The starting design is a 65-residue minibinder of three helices, two of which lie against the target, a Mor transcription activator domain-containing protein from Pseudomonadota (the sequence shown may be one domain of it). Nothing here is measured by experiment: all structures and binding effects are computational predictions.

Target sequence: MALADTRLLERLIGREALETLIQTCGGLSIPIPKHTPLSGPLCDLPLPAQEALVRFYGGTELYVPKCDGARREAIHARIRAEYDAGARVQDLARRYGYTERHIYNILGRLPEPDLNGTLF

Starting design: SAAEDEEFLKEVAADAYREYRRRGMSKSEIRRNAEAQIRKVARFFGWSESIVRAAFRLLERLLAQ

The two are predicted to dock like this:
């Protein structure tokens, strides 16, 4: 089963197509054929998203993350992006309905630059 | 930007390392499979060899710990 997570899938097919894929196929392992157009539950994806799945996963099986996990990851990514754009933790907590502690956990408590800098 | 692409590919390397380690792969199996994943992602997006080498360097540091 090929490696897939919501970050990689989002980069490959875009957020909107990812959300459609999760709605339709969340929690399923589906074979990805080697050619477009795709059939069955995948046929509703925009053709560019179908082509990206074929190019990256063709001839393998794709596990599609469950709706709750994928929705949670998408929310976390949005929170990180808004924080990087200057949003305050208190405002993020209110907007998304989380505690400030939970927001800090999502942000990784924004440490100083990695102590071992060598990981980048 | 190239810096953002490099950061993404480093995360791909770290994610592959953690997953293959969780599956019980040996260090040599982890290296082989994670390097293959890194190259696959970089090829798909057309990213340079310098970005690939940065991700490989991170992978080697993870394997050494």
């Amino acid at each position: 089963m090929a490696l897939a997570d919501t970050r990689l899938l989002e980069r490959l097919i875009g957020r909107e197509a990812l959300e459609t894929l999760i709605q339709t196929c969340g929690g399923l392992s589906i074979p990805i054929p080697k050619h477009t157009p795709l059939s069955g539950p995948l046929c509703d994806l925009p053709l560019p998203a179908q082509e990206a799945l074929v190019r990256f996963y063709g001839g393998t099986e794709l596990y599609v993350p469950k709706c709750d996990g994928a929705r949670r990851e998408a929310i976390h990514a949005r929170i990180r992006a808004e924080y990087d754009a200057g949003a305050r933790v208190q405002d993020l907590a209110r907007r998304y309905g989380y505690t400030e502690r939970h927001i800090y956990n999502i942000l990784g408590r924004l440490p100083e630059p990695d102590l071992n800098g060598t990981l980048f | 930007s190239a810096a953002e692409d490099e950061e993404f590919l480093k995360e791909v390397a770290a994610d592959a390392y953690r997953e293959y380690r969780r599956r019980g792969m040996s260090k040599s199996e982890i290296r082989r499979n994670a390097e293959a994943q890194i190259r696959k992602v970089a090829r798909f997006f057309g990213w340079s060899e310098s970005i690939v080498r940065a991700a490989f360097r991170l992978l080697e540091r993870l394997l050494a710990q």

On the binder's first helix, F8 rests against target R7, L8 and R11, flanked by salt bridges from binder D5 to target R11 and from binder E11 to target R7. Binder D15 sits near another negative charge, target D5, while binder E19, Y20 and Q37 gather around L3 in the target's N-terminal loop. On the second helix, K40 and V41 meet target F56, F44 spans target L12, A52, R55 and F56, and F45 touches target R11 and L12. W47, in the binder loop that follows, also leans on target R11.

Each mutant is built on and compared with the current lead, the best design so far.

When Y20->L is introduced, the predicted complex is tighter than that of the starting design. Both side chains reach from the first helix to target L3, and with leucine in place, binder Q37 gains a hydrogen bond to the backbone of that residue. A smaller, purely aliphatic side chain may let the target's loop settle more comfortably against the binder. This mutant becomes the current lead.

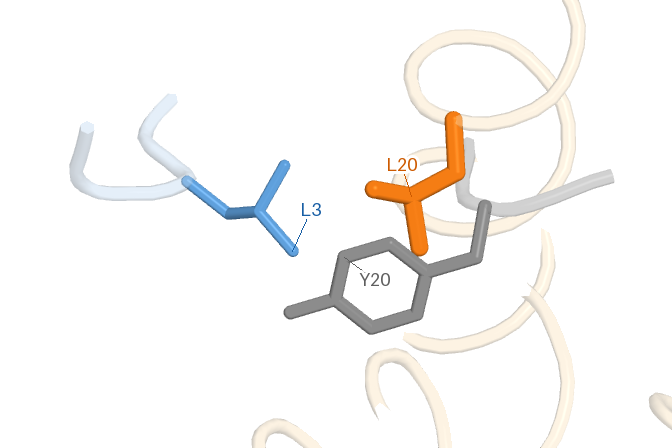
Y20->L beside target L3, with the old side chain in gray, the new one in orange and the target in blue. Each close-up shows one of several predicted models, with close polar atoms joined by dashes; the text follows the consensus of the predictions, so the two can differ.

After L20->V, F44->Y and F45->Y together, the binder is expected to hold the target far more loosely than the current lead does. The mutant cannot be placed reliably, so its contacts are unknown. Valine shortens the side chain facing target L3, and the tyrosines add hydroxyls to two rings that lie against target L12. Burying a hydroxyl without a partner is generally costly, but the loss cannot be assigned to any one replacement.

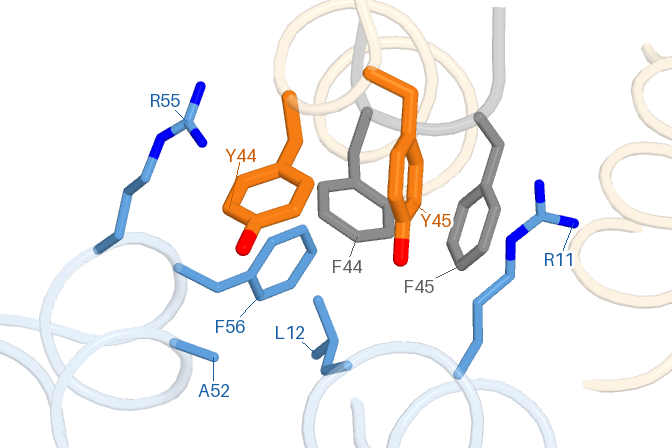
F44->Y and F45->Y with target R11, L12, A52, R55 and F56.

Under V41->L, the modelled interface becomes much weaker. In the current lead, this second-helix valine fits against target L8 and F56; with leucine, no dependable binding arrangement emerges. Both residues are hydrophobic, which points to shape: leucine branches farther from the backbone and may put its bulk where there is little room.

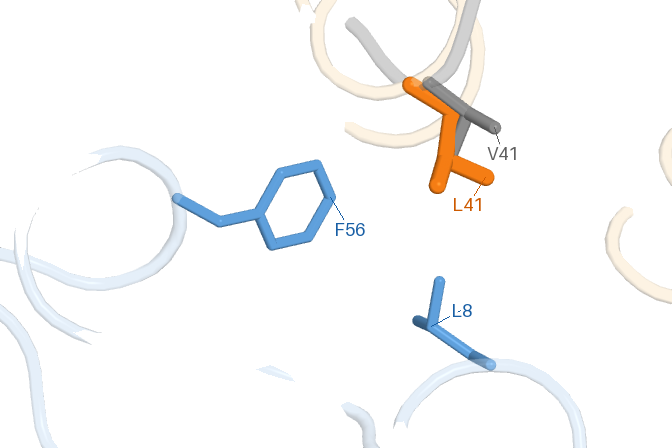
V41->L with target L8 and F56.

The model says E19->T strengthens the interface. Glutamate and threonine both touch target L3 from the first helix, so the contacts alone do not explain the gain. Plausibly, a small neutral side chain with a methyl group makes a better neighbor for leucine than a carboxylate does. T19 joins L20 in the current lead.

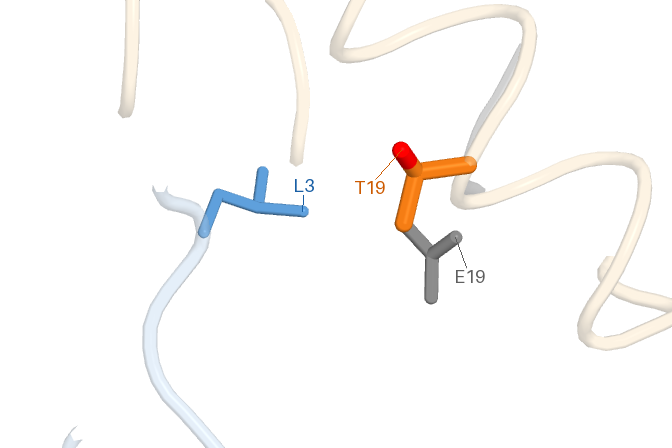
E19->T beside target L3.

The predicted effect of F44->H on binding is unfavorable. Histidine keeps the contacts with target L12, R55 and F56 but loses the one with A52. Its smaller, more polar ring probably covers this largely nonpolar patch less well, and F44 stays.

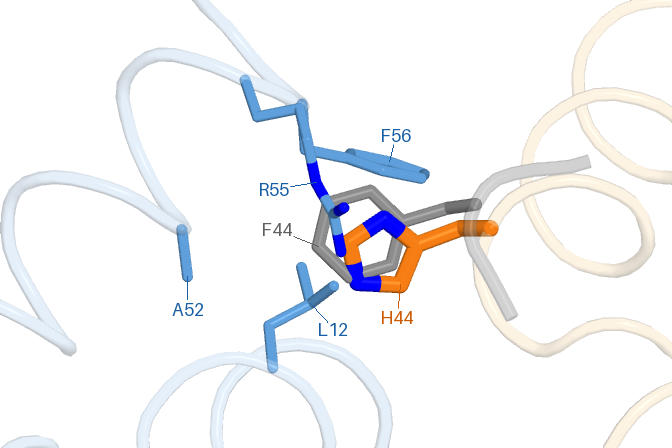
F44->H among target L12, A52, R55 and F56.

In this model, R23->V, Q37->F and V41->A together appear to leave the binder much worse at binding the target. In the current lead, R23 only grazes the target's first three residues, Q37 hydrogen-bonds to the backbone of target L3, and V41 contacts target L8 and F56. Phenylalanine cannot make that side-chain hydrogen bond, and alanine fills less space than valine. Either could matter, but the mutant yields no trustworthy structure in which to check.

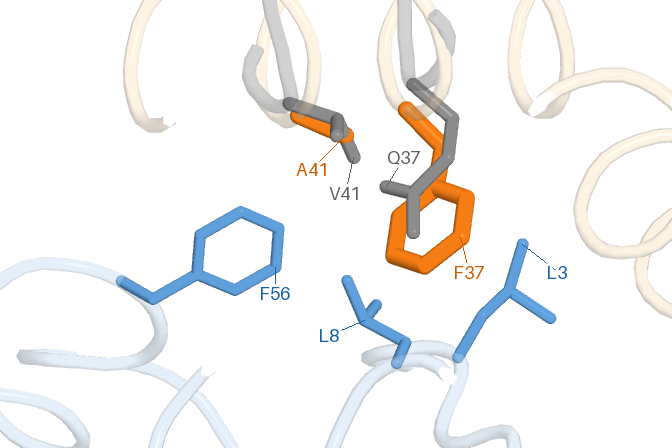
Q37->F and V41->A with target L3, L8 and F56.

When F8->W, A16->S and V41->R are introduced, the computed complex is far weaker, and its geometry is uncertain. Tryptophan enlarges the ring lying on target R7, L8 and R11, serine adds polarity at the fringe of target L3, and arginine brings a long, charged chain to the site by target L8 and F56. The arginine looks chemically ill suited, though this mutant does not isolate it.

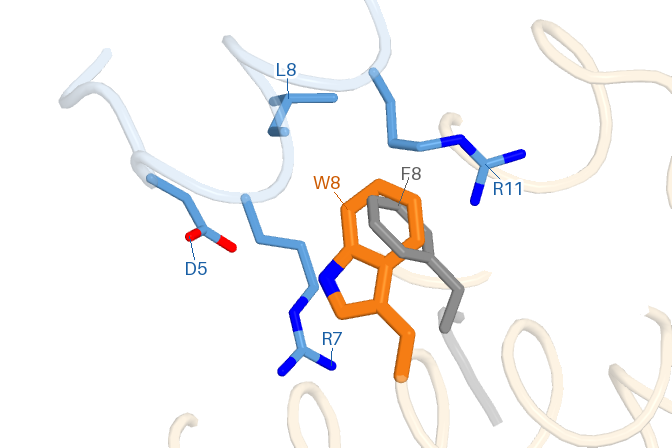
F8->W with target D5, R7, L8 and R11.

After D15->H, K40->I and V41->D, the binder is predicted to grip the target much more loosely than the current lead does. No credible bound structure results. Histidine removes a negative charge near target D5, but isoleucine gives up the lysine's hydrogen bond to the backbone of target F56, and aspartate puts a charge where valine meets hydrophobic side chains. Those costs may outweigh any relief at position 15.

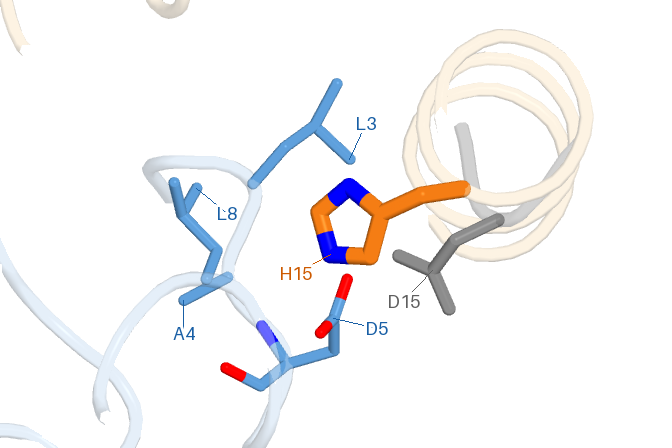
D15->H, laid onto the current lead's pose, with target L3, A4, D5 and L8.

Under D15->N alone, the predicted interface becomes neither appreciably stronger nor weaker. Asparagine stays against target D5 and exchanges the like-charge pairing for a hydrogen bond. That sounds helpful, yet the ranking does not reflect it, perhaps because water screens the charges and competes for the bond. The current lead is unchanged.

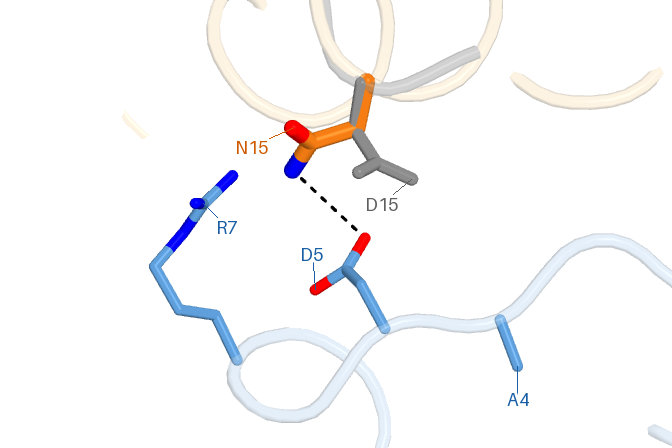
D15->N with target A4, D5 and R7.

The model says that D15->N, Q37->H and L58->V together strengthen the interface. N15 again hydrogen-bonds to target D5. H37, on the second helix, loses glutamine's bond to the backbone of target L3 but now touches both L3 and F56, and binder R23 comes to rest on target M1. Position 58, on the third helix, makes no lasting contact with the target before or after.

A ring that bridges two hydrophobic target residues is an attractive explanation, especially as D15->N does little alone. Still, an indirect effect of V58, or of the combination, cannot be excluded. All three replacements pass into the current lead.

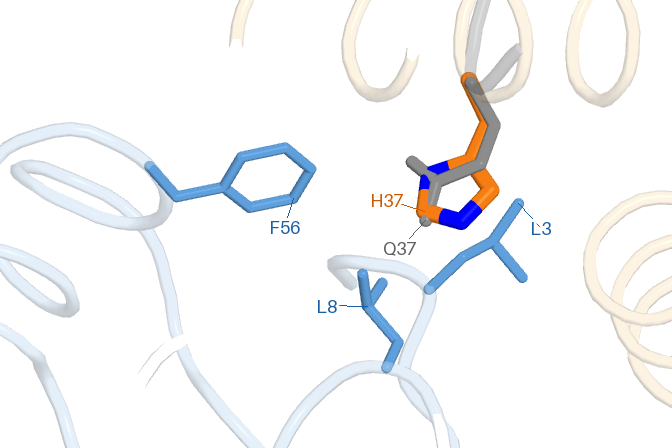
Q37->H with target L3, L8 and F56.

For N15->E, the computed effect on binding is essentially null. Glutamate remains in contact with target D5 but loses the hydrogen bond and restores a negative charge. This supports the inference that neither the bond nor the repulsion weighs heavily here. N15 is retained.

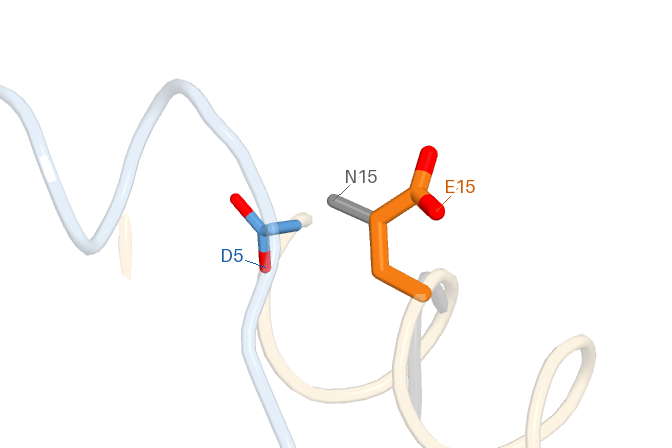
N15->E beside target D5.

In this model, V12->T appears to leave the binder no better or worse at binding the target. The two side chains are similar in shape, and each merely brushes target D5 from the first helix. The added hydroxyl seems to have little to gain or disturb, and the replacement is not carried forward.

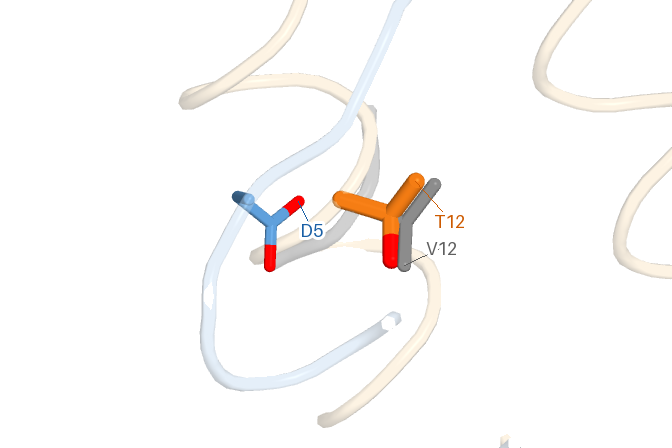
V12->T beside target D5.

When R23->W is introduced, the predicted complex is about as tight as before. Arginine, near the end of the first helix, lies on target M1 and hydrogen-bonds to its backbone. Tryptophan gives up the bond while spreading over target M1 and L3, so wider nonpolar contact may roughly repay the loss. The current lead keeps R23.

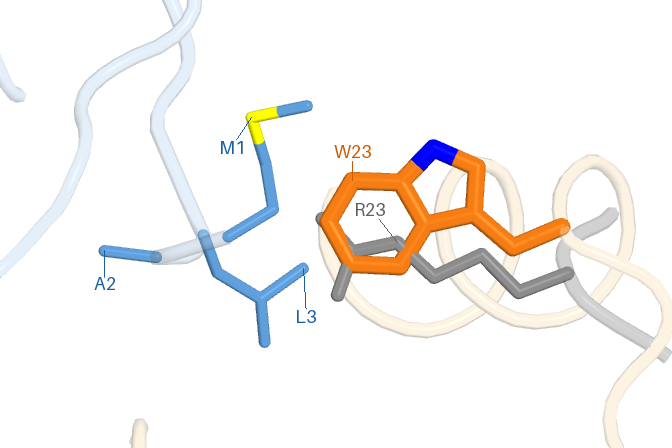
R23->W with target M1, A2 and L3.

After F8->N, the binder is expected to hold on far more loosely than the current lead does. Phenylalanine covers target R7, L8 and R11, whereas asparagine scarcely reaches the two arginines and loses L8. Binder W47 also leaves target R11, and binder R23 loses its hydrogen bond to target M1. Arginine has a hydrocarbon stem and a flat charged head, both good surfaces for an aromatic ring, so F8 probably acts as an anchor that helps seat other contacts.

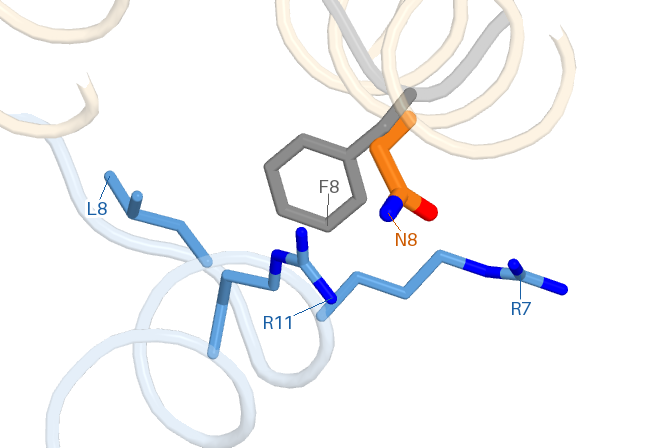
F8->N among target R7, L8 and R11.

Under N15->F, the modelled interface stays at about the same strength. The ring trades the hydrogen bond to target D5 for contact along target L3, A4 and D5. Binder F44 also regains its contact with target A52 and a backbone hydrogen bond to target R55. Added contacts need not improve a prediction, and N15 remains.

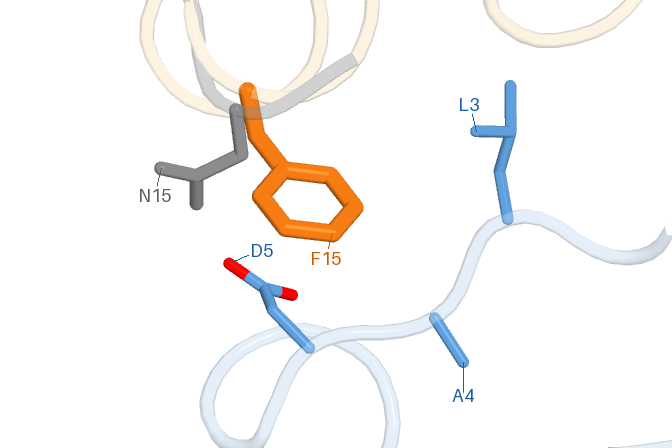
N15->F along target L3, A4 and D5.

The model says T19->E, V41->I and W47->F together leave the strength of the interface about where it was. Each position keeps its target partners: L3 for E19, L8 and F56 for I41, and R11 for F47. Binder R23 no longer rests on target M1.

Isoleucine, like valine, branches right next to the backbone, which may be why it is accommodated here when leucine earlier is not. However, T19->E reverses a favorable replacement, so gains and losses could be cancelling. The current lead stands.

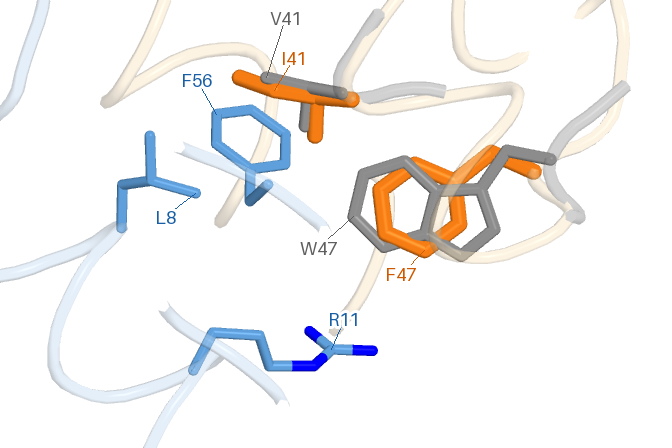
V41->I and W47->F with target L8, R11 and F56.

For F45->I, the predicted effect on binding is unfavorable. Phenylalanine reaches from the end of the second helix to both R11 and L12 of the target, while isoleucine retains only R11. Being hydrophobic is apparently not enough without the reach of the ring, and F45 is kept.

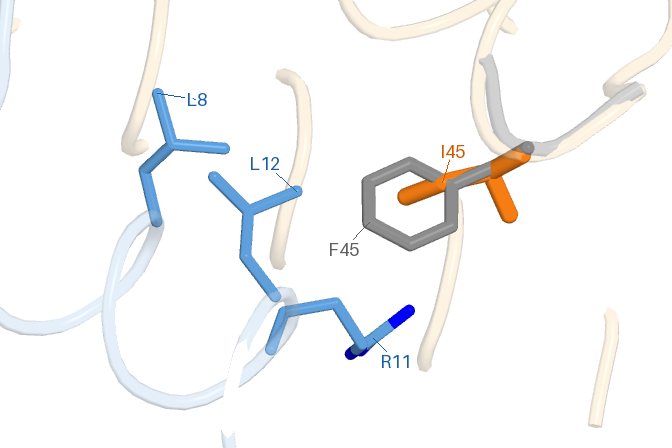
F45->I with target L8, R11 and L12.

In this model, F45->N appears to leave the binder far worse at binding the target, with no reliable placement from which to read new contacts. Asparagine is both shorter than phenylalanine and polar. The larger loss than with isoleucine suggests that the site by target R11 and L12 rewards nonpolar character as well as size.

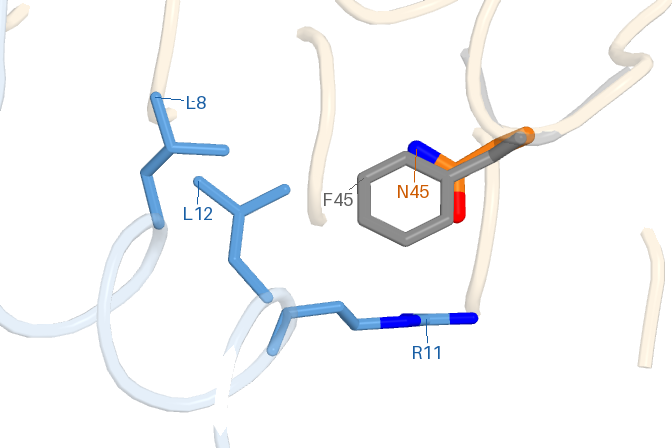
F45->N, laid onto the current lead's pose, with target L8, R11 and L12.

The best design overall carries Y20->L, E19->T, D15->N, Q37->H and L58->V. It ranks far above the start in predicted binding, and its interface is modelled with confidence.

Final design: SAAEDEEFLKEVAANAYRTLRRRGMSKSEIRRNAEAHIRKVARFFGWSESIVRAAFRVLERLLAQ

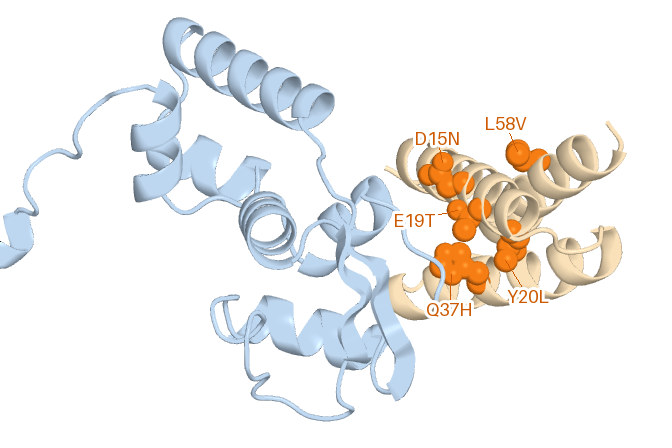
The whole final complex, with the target in pale blue, the binder in pale orange and the side chains that differ from the start as orange spheres.

Against this target, the predictions favor an aromatic core: binder F8 on target R7, L8 and R11, F44 on target L12, R55 and F56, and F45 on target R11 and L12. Beside them, position 41 suits a compact, beta-branched hydrophobic residue facing target L8 and F56. The salt bridges from binder D5 and E11 and the hydrogen bond from K40 persist, although their individual worth is untested.

Around target L3, the predictions prefer leucine to tyrosine at binder position 20 and threonine to glutamate at 19, with histidine at 37 supported only as part of a combination. Binder position 15 accepts varied chemistry, and the single replacements at 12 and 23 make little difference. What the predictions warn against is a smaller or more polar side chain in place of any of the three core phenylalanines, leucine at 41 and, on the weaker evidence of combined replacements, a charged or very small residue there.